User: How can a nanobody grip a largely helical surface that mixes greasy side chains with charged groups and backbone atoms needing hydrogen-bond partners? The target is a DUF721 domain-containing protein from Flavobacteriales.

Target sequence: MGKRDSNMSSLEDSIKRLLKAYKLSDKMIEIDVVKAWPEVMGPLIASKTEEVFLKDSVLLVRLNSSALRQELSYGKPQIIKNMNLYLGHNHIKDVILK

Starting nanobody: QVQLVETGGGSVQAGDSLTLSCAASERSAFDYAIGWYRQVPGKEREPVAALNVVLGVTNYADSVEGRFTISRDNAKNTMYLRMSSLKPEDTAVYYCAAQQLLGGGSLYYYWGQGTQVTVSS

Modelled complex:
Amino acid sequence: MGKRDSNMSSLEDSIKRLLKAYKLSDKMIEIDVVKAWPEVMGPLIASKTEEVFLKDSVLLVRLNSSALRQELSYGKPQIIKNMNLYLGHNHIKDVILK
Amino acid sequence: QVQLVETGGGSVQAGDSLTLSCAASERSAFDYAIGWYRQVPGKEREPVAALNVVLGVTNYADSVEGRFTISRDNAKNTMYLRMSSLKPEDTAVYYCAAQQLLGGGSLYYYWGQGTQVTVSS
Repeated sequence: MGKRDSNMSSLEDSIKRLLKAYKLSDKMIEIDVVKAWPEVMGPLIASKTEEVFLKDSVLLVRLNSSALRQELSYGKPQIIKNMNLYLGHNHIKDVILK
Repeated sequence: QVQLVETGGGSVQAGDSLTLSCAASERSAFDYAIGWYRQVPGKEREPVAALNVVLGVTNYADSVEGRFTISRDNAKNTMYLRMSSLKPEDTAVYYCAAQQLLGGGSLYYYWGQGTQVTVSS
């Protein structure tokens, strides 16, 4: 809850906008990473994926197939490489498959 | 320009087997990901089988798992879909596809022209 009231409030608003821009940038990176998963891994793996998110440069993926999770676990370094290649930046440092 | 050509389609009876082939004009077409899709008239094209070449992982649609096998012969620059225990529901036009991953968000898809598979009761 807040509104603009004065020049001192204007400086406070400017600081809040800068912080929001940093949070929005982090959120946009997560959105890009989440969107990249089905593109990089393909529609069949995507259809077996229940949840994808990025936290502290760790890509967390929940799969509805234990066999697929096991197969992908052997390829984590390559998944990281392919995802970062698609993204154009090294946003992902590790992958956790659940 | 990658070109993909499907062969091996035809009419068979339920329970029969059929193998589709997909030849690529360039070896690099099959370096990242390859797959088979099918389309029934009036419906969207759906994925059937995929091989992530780099990861060495195969995946199948639930409706064909255990009956279909995707494979690749690098020496012939060809991928295959071996279909067994065919059902009338498998009747469709089958397309092979290849995907190339380039950096910076660039994915390129290549499609064949399709081959008809018809399965009679």

Reply: It has to cover nonpolar surface while compensating polar groups for the water they lose. All structures and binding outcomes here come from computation, not from measurement. Numbering runs sequentially along each chain, without an antibody scheme. Each trial is compared with the baseline, meaning the best design so far.

User: What does p.Tyr32Asp + p.Leu101Asn do, in CDR1 and CDR3?

Reply: The pair is predicted to destabilize the complex. Binder Tyr32 hydrogen-bonds to the backbone of target Val40, whereas aspartate finds no lasting partner. Binder Leu101 rests against target Asn82, Leu85 and Tyr86; asparagine keeps the latter two and bonds to the Asn82 backbone. The backbone of binder Tyr60 also loses its bond to target Lys48. Either substitution could be responsible, and neither is kept.

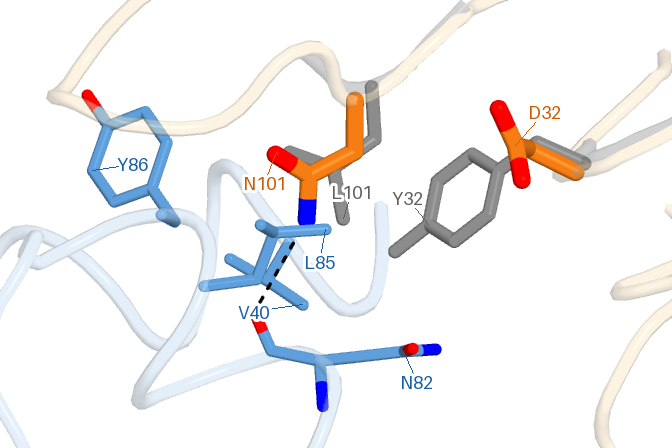
The p.Tyr32Asp + p.Leu101Asn sites beside target Val40, Asn82, Leu85 and Tyr86, with old side chains gray, new ones orange and target residues blue. In every panel, a dashed line is a polar contact in that particular model; the text counts only contacts that most of the models share.

User: What about p.Gly105Ile + p.Tyr109Arg, both in CDR3?

Reply: This is strongly disfavored by the calculation. In the baseline, binder Gly105 forms a main-chain hydrogen bond with target Tyr86, and binder Tyr109 grazes target Glu39. The variant cannot be placed reliably, so its contacts are unknown. A branched residue may distort a loop shape that glycine allows, but the trial does not separate the substitutions.

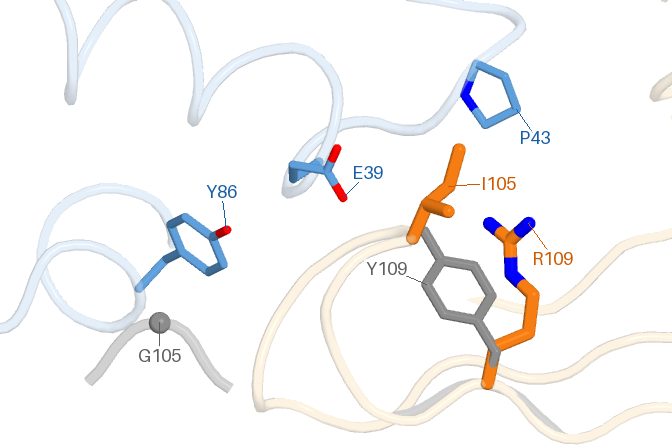
The p.Gly105Ile + p.Tyr109Arg variant laid onto the baseline pose, with target Glu39, Pro43 and Tyr86.

User: And p.Gln100Asn + p.Leu107Glu in the same loop?

Reply: They are predicted to destabilize the complex greatly. Binder Gln100 has no consistent target contact, while Leu107 lies against target Glu39 and Tyr86. Again no dependable binding geometry emerges. Glutamate would replace nonpolar packing with a negative charge near another, a plausible but unproven cause.

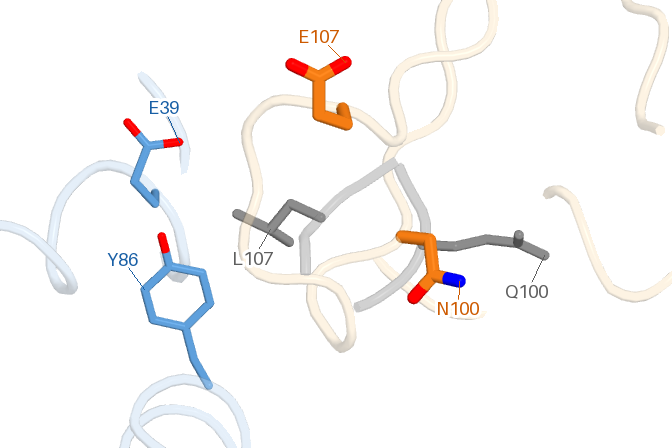
The p.Gln100Asn + p.Leu107Glu variant superimposed on the baseline pose, with target Glu39 and Tyr86.

User: How does p.Ala33Arg + p.Val57Ile fare, in CDR1 and CDR2?

Reply: It is predicted to stabilize the complex, and both substitutions enter the baseline. Binder Ala33 makes no persistent contact, but arginine reaches target Met41, lying against it and hydrogen-bonding to its backbone. Binder Val57 only brushes target Leu68, Glu71 and Leu72; isoleucine, one carbon larger, settles against the latter two. Target Lys48 also trades its bond to the binder's Tyr60 backbone for a salt bridge with binder Asp62. Extra reach may help at both positions, though the credit cannot be divided.

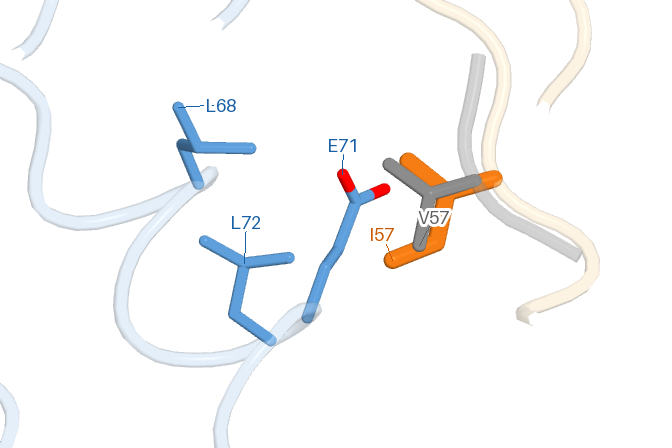
The p.Val57Ile substitution beside target Leu68, Glu71 and Leu72.

User: What happens with p.Tyr109Arg alone?

Reply: Predicted stability is essentially unchanged, so tyrosine stays. In this baseline, binder Tyr109 hydrogen-bonds to target Glu39, and arginine makes a salt bridge there instead. Pairing charges costs hydration, which may cancel the gain. The result also points toward p.Gly105Ile as the trouble in the earlier pair, although the baseline differs.

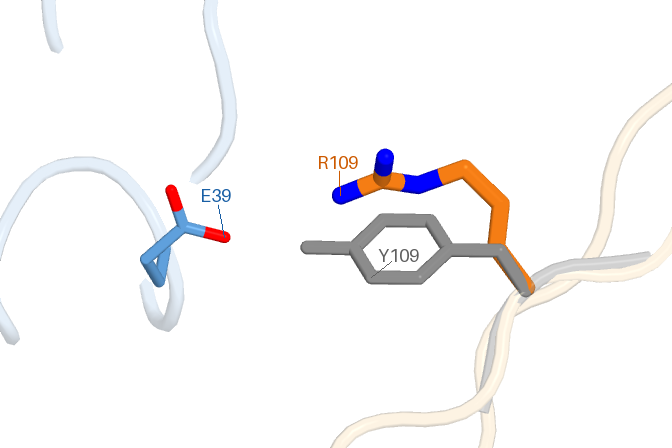
The p.Tyr109Arg substitution next to target Glu39.

User: What does p.Tyr32Gly do?

Reply: It is disfavored by the calculation. Removing the binder's phenol ring removes both its packing against target Val40 and its bond to that residue's backbone. Neighboring binder Arg33 also lets go of target Met41 and leans on Gly42. Tyrosine may therefore help position the loop as well as touch the target.

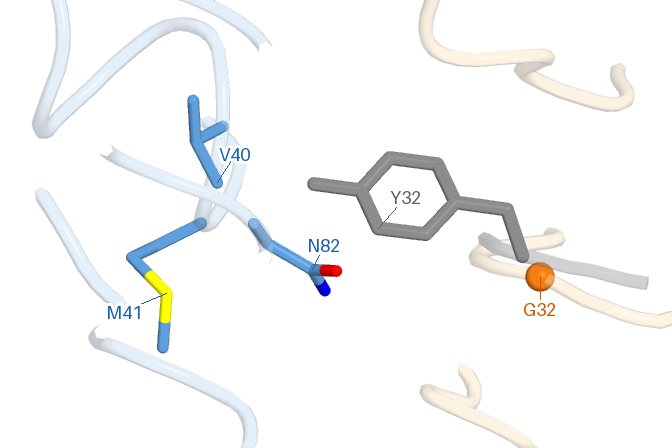
The p.Tyr32Gly site with target Val40, Met41 and Asn82.

User: And p.Leu102Ala, in CDR3?

Reply: The calculation favors it, and it is carried forward. Leucine and alanine alike only skim target Leu85, so the contacts do not explain the gain.

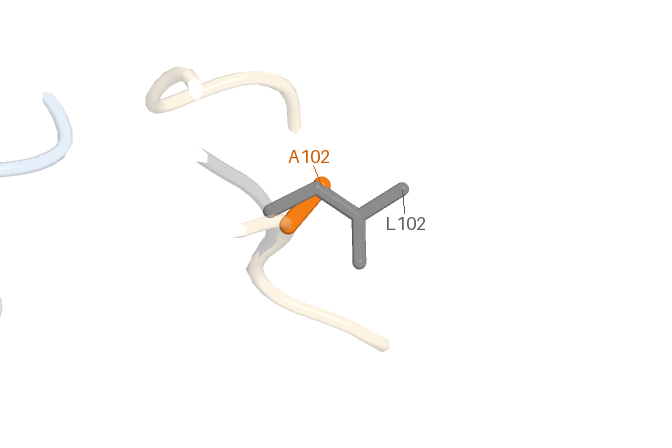
A close-up of p.Leu102Ala, with no target residue near enough to be drawn.

User: What comes of p.Arg33Asn + p.Tyr109Asn?

Reply: Together they are predicted to destabilize the complex. Binder Arg33 gives up its packing and backbone bond at target Met41, and the shorter asparagine bonds to the Val40 backbone instead. At binder position 109, the hydrogen bond to target Glu39 disappears without replacement. Asparagine is polar but may lack the reach needed at one or both positions.

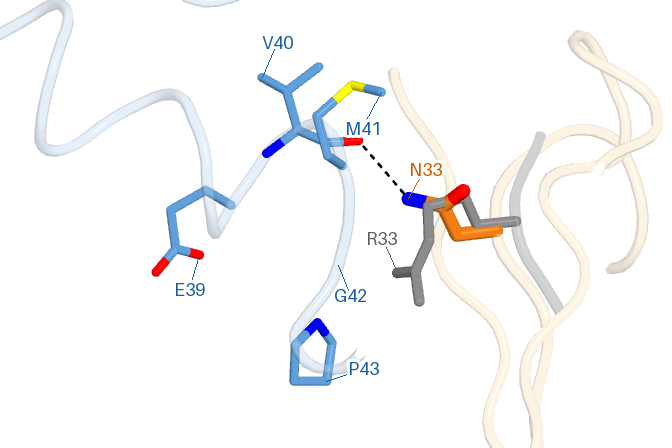
The p.Arg33Asn substitution beside the target stretch from Glu39 to Pro43.

User: How about p.Ala50Asp + p.Gln99Phe, in CDR2 and CDR3?

Reply: The calculation is about neutral, and the baseline stands. Binder Asp50 presses against target Leu44, which alanine hardly reaches, while Phe99 loses glutamine's bond to the target Glu39 backbone. Binder Arg33 moves its backbone bond from target Met41 to Glu39 and adds contact with Gly42. Target Lys48 gains a hydrogen bond to binder Asn59 but loses its salt bridge with Asp62. These gains and losses may cancel.

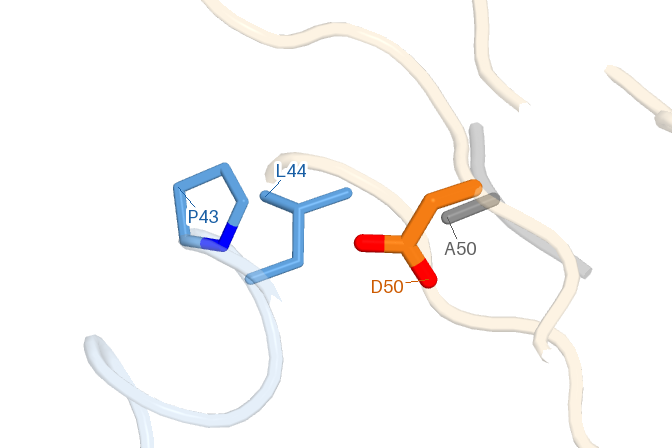
The p.Ala50Asp substitution near target Pro43 and Leu44.

User: What does p.Tyr32Ser give?

Reply: It is predicted to destabilize the complex severely. Serine keeps a hydroxyl but apparently holds it too far away to preserve the bond to the target Val40 backbone. Binder Arg33 loses its bond to target Met41 and gains contact with Gly42, while binder Gly105 gains a main-chain bond to target Tyr86. The contacts leave unclear why serine costs more than glycine does in the earlier baseline.

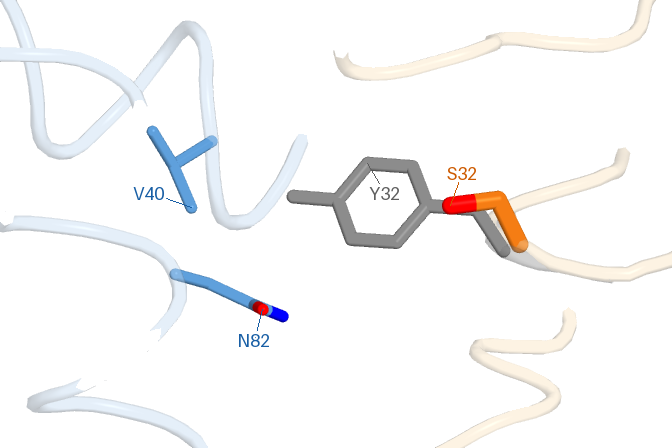
The p.Tyr32Ser site with target Val40 and Asn82.

User: And p.Gly104Lys, in CDR3?

Reply: This one is disfavored by the calculation. Binder Gly104 scarcely meets target Leu85 in this baseline, whereas Lys104 forms a main-chain bond with it, and binder Gly105 adds another with target Tyr86. Added bonds do not account for a loss. Perhaps the loop pays for surrendering glycine's conformational freedom.

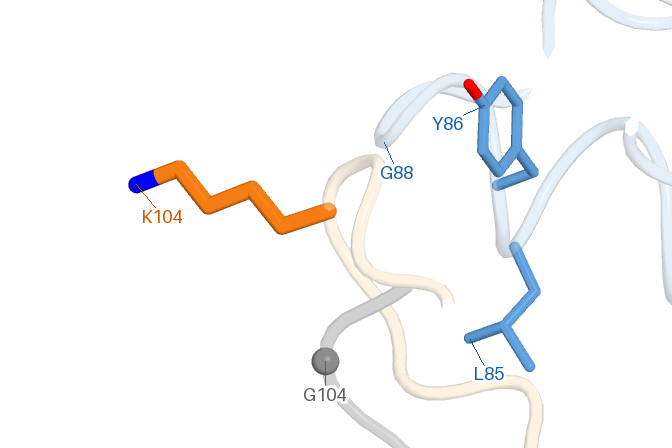
The p.Gly104Lys site, with the old binder laid onto the new pose beside target Leu85, Tyr86 and Gly88.

User: What about p.Ile57Asn + p.Asn59Leu, both in CDR2?

Reply: The calculation disfavors them heavily. Binder Ile57 fits against target Glu71 and Leu72, but asparagine makes only glancing contact with those and with Ile45 and Leu68. Binder Leu59 keeps asparagine's contacts with target Leu44 and Ile45 and adds Lys48 and Leu68. A polar amide at 57 probably suits this largely nonpolar patch poorly, though leucine at 59 could also contribute.

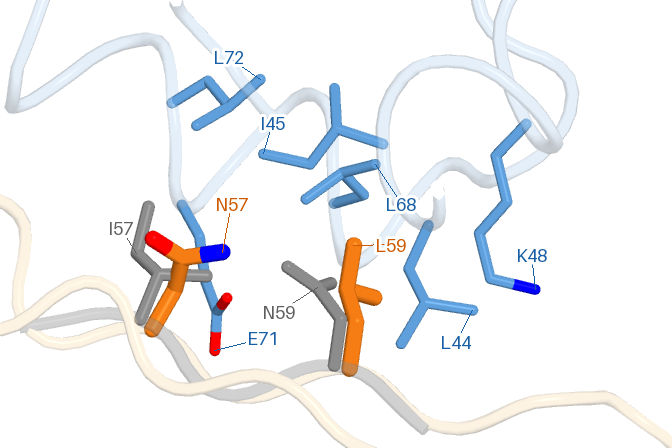
The p.Ile57Asn + p.Asn59Leu sites among target Leu44, Ile45, Lys48, Leu68, Glu71 and Leu72.

User: How does p.Tyr32Asn + p.Ile57Leu compare?

Reply: It is predicted to destabilize the complex. Binder Leu57 retains isoleucine's packing with target Glu71 and Leu72, while Asn32 bonds to target Asn82 in place of the Val40 backbone. Binder Arg33 slips from target Met41 to Gly42, and binder Leu55 loses target Gln78. The other trials at 32 make tyrosine's removal the likelier cause, without clearing leucine.

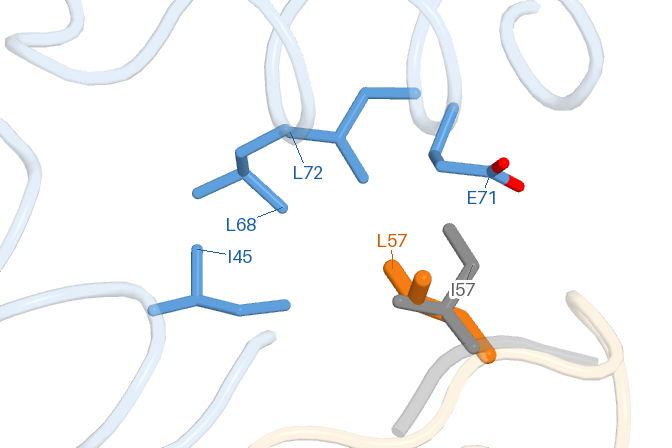
The p.Ile57Leu substitution with target Ile45, Leu68, Glu71 and Leu72.

User: What happens with p.Arg33Tyr?

Reply: It is sharply disfavored by the calculation. The ring lies on target Gly42 and Pro43, giving up arginine's packing and backbone bond at Met41. Binder Gln99 also loses its bond to the target Glu39 backbone. Bulk alone seems insufficient: a rigid ring cannot present hydrogen-bond donors as arginine's flexible chain can.

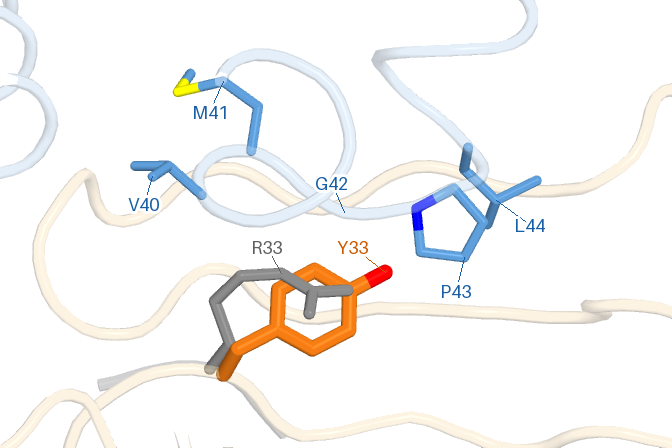
The p.Arg33Tyr substitution beside the target stretch from Val40 to Leu44.

User: And p.Val54Asp, in CDR2?

Reply: This substitution is predicted to stabilize the complex and joins the baseline. Aspartate preserves valine's contact with target Gln78 and adds a hydrogen bond to Asn82, whose amide can donate to a carboxylate. Binder Arg33 switches its backbone bonding from target Met41 to Glu39 and Val40, and also meets Gly42. Binder Asp62 loses its salt bridge to target Lys48, and binder Gln99 its bond to target Glu39. The benefit may come from the new bond, the rearrangement or both.

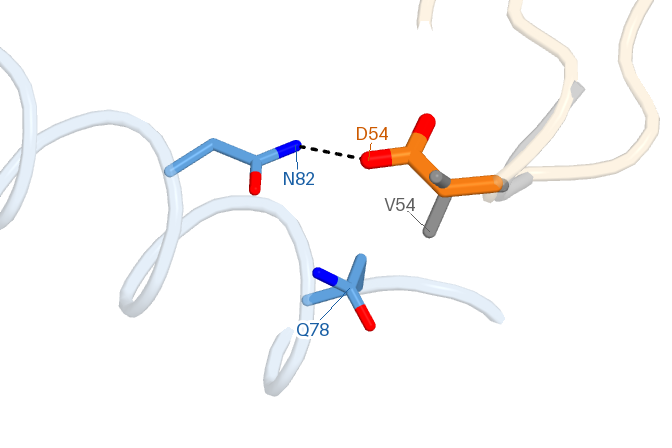
The p.Val54Asp substitution next to target Gln78 and Asn82.

User: What does p.Arg33Glu do?

Reply: The charge reversal is predicted to destabilize the complex. Binder Arg33 bonds to the backbones of target Glu39 and Val40 and lies along Met41 and Gly42, whereas glutamate only grazes Val40 through Pro43. A carboxylate cannot donate hydrogen bonds to backbone carbonyls, which likely explains the poorer fit.

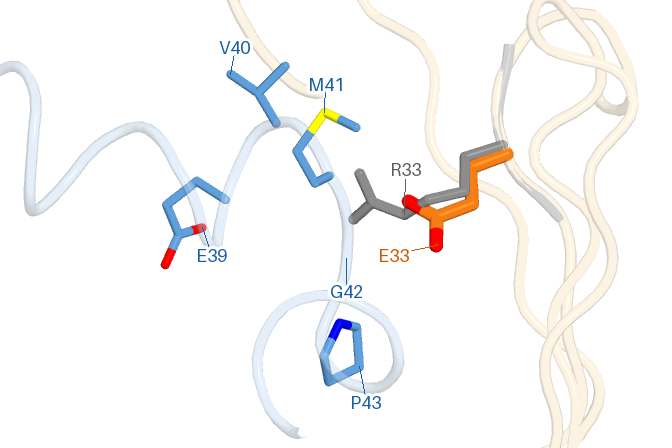
The p.Arg33Glu substitution alongside target Glu39 through Pro43.

User: How about p.Gly103Ser, in CDR3?

Reply: It is neither favored nor disfavored to any clear degree by the calculation, so glycine stays. Both residues make only marginal contact with target Leu85, suggesting room for a small side chain with little to gain.

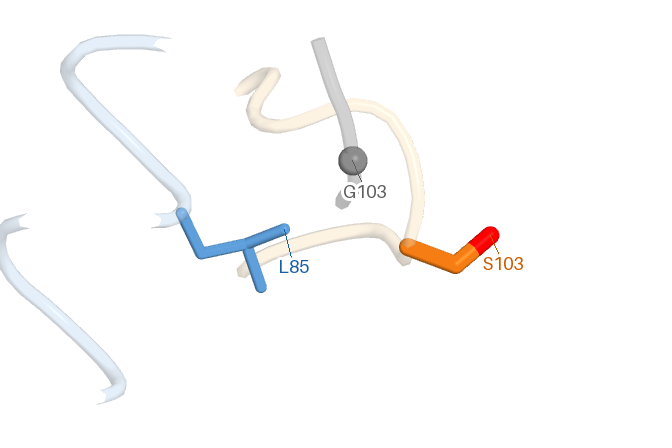
The p.Gly103Ser substitution near target Leu85.

User: Which design is best overall?

Reply: The one carrying p.Ala33Arg + p.Val54Asp + p.Val57Ile + p.Leu102Ala. The calculation strongly favors it over the start, and its interface is predicted with confidence.

Final nanobody: QVQLVETGGGSVQAGDSLTLSCAASERSAFDYRIGWYRQVPGKEREPVAALNVDLGITNYADSVEGRFTISRDNAKNTMYLRMSSLKPEDTAVYYCAAQQLAGGGSLYYYWGQGTQVTVSS

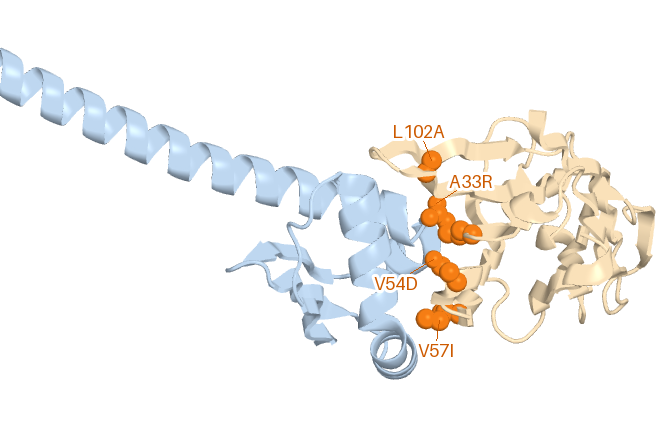
The whole final complex, with the target pale blue, the binder pale orange and side chains that differ from the start as orange spheres.

User: So what does this target want from a binder?

Reply: The predictions favor long hydrogen-bond donors facing the target backbone from Glu39 to Met41. Binder Tyr32 and Arg33 fill that role, and every variant replacing either is disfavored. Binder Asn52 also bonds to this stretch, though no trial tests it.

In CDR2, the favored arrangement has aliphatic side chains on the helices: binder Ile57 against target Glu71 and Leu72, and the untested Leu55 against target Met41, Gly75, Gln78 and Ile79. Polar partners flank them, with binder Asp54 bonding to target Asn82 and binder Asn59 to target Lys48. Framework Pro47 covers target Pro43 and Leu44.

In CDR3, the predictions favor alanine at 102 and keeping Leu101 and Leu107 around target Tyr86, although the evidence for those leucines comes from paired substitutions. They argue against large residues in place of binder Gly104 and probably Gly105, short side chains at 32, an acid or a tyrosine ring at 33, and probably polar residues at 57 or 107. An added salt bridge or hydrogen bond does not by itself ensure better predicted binding.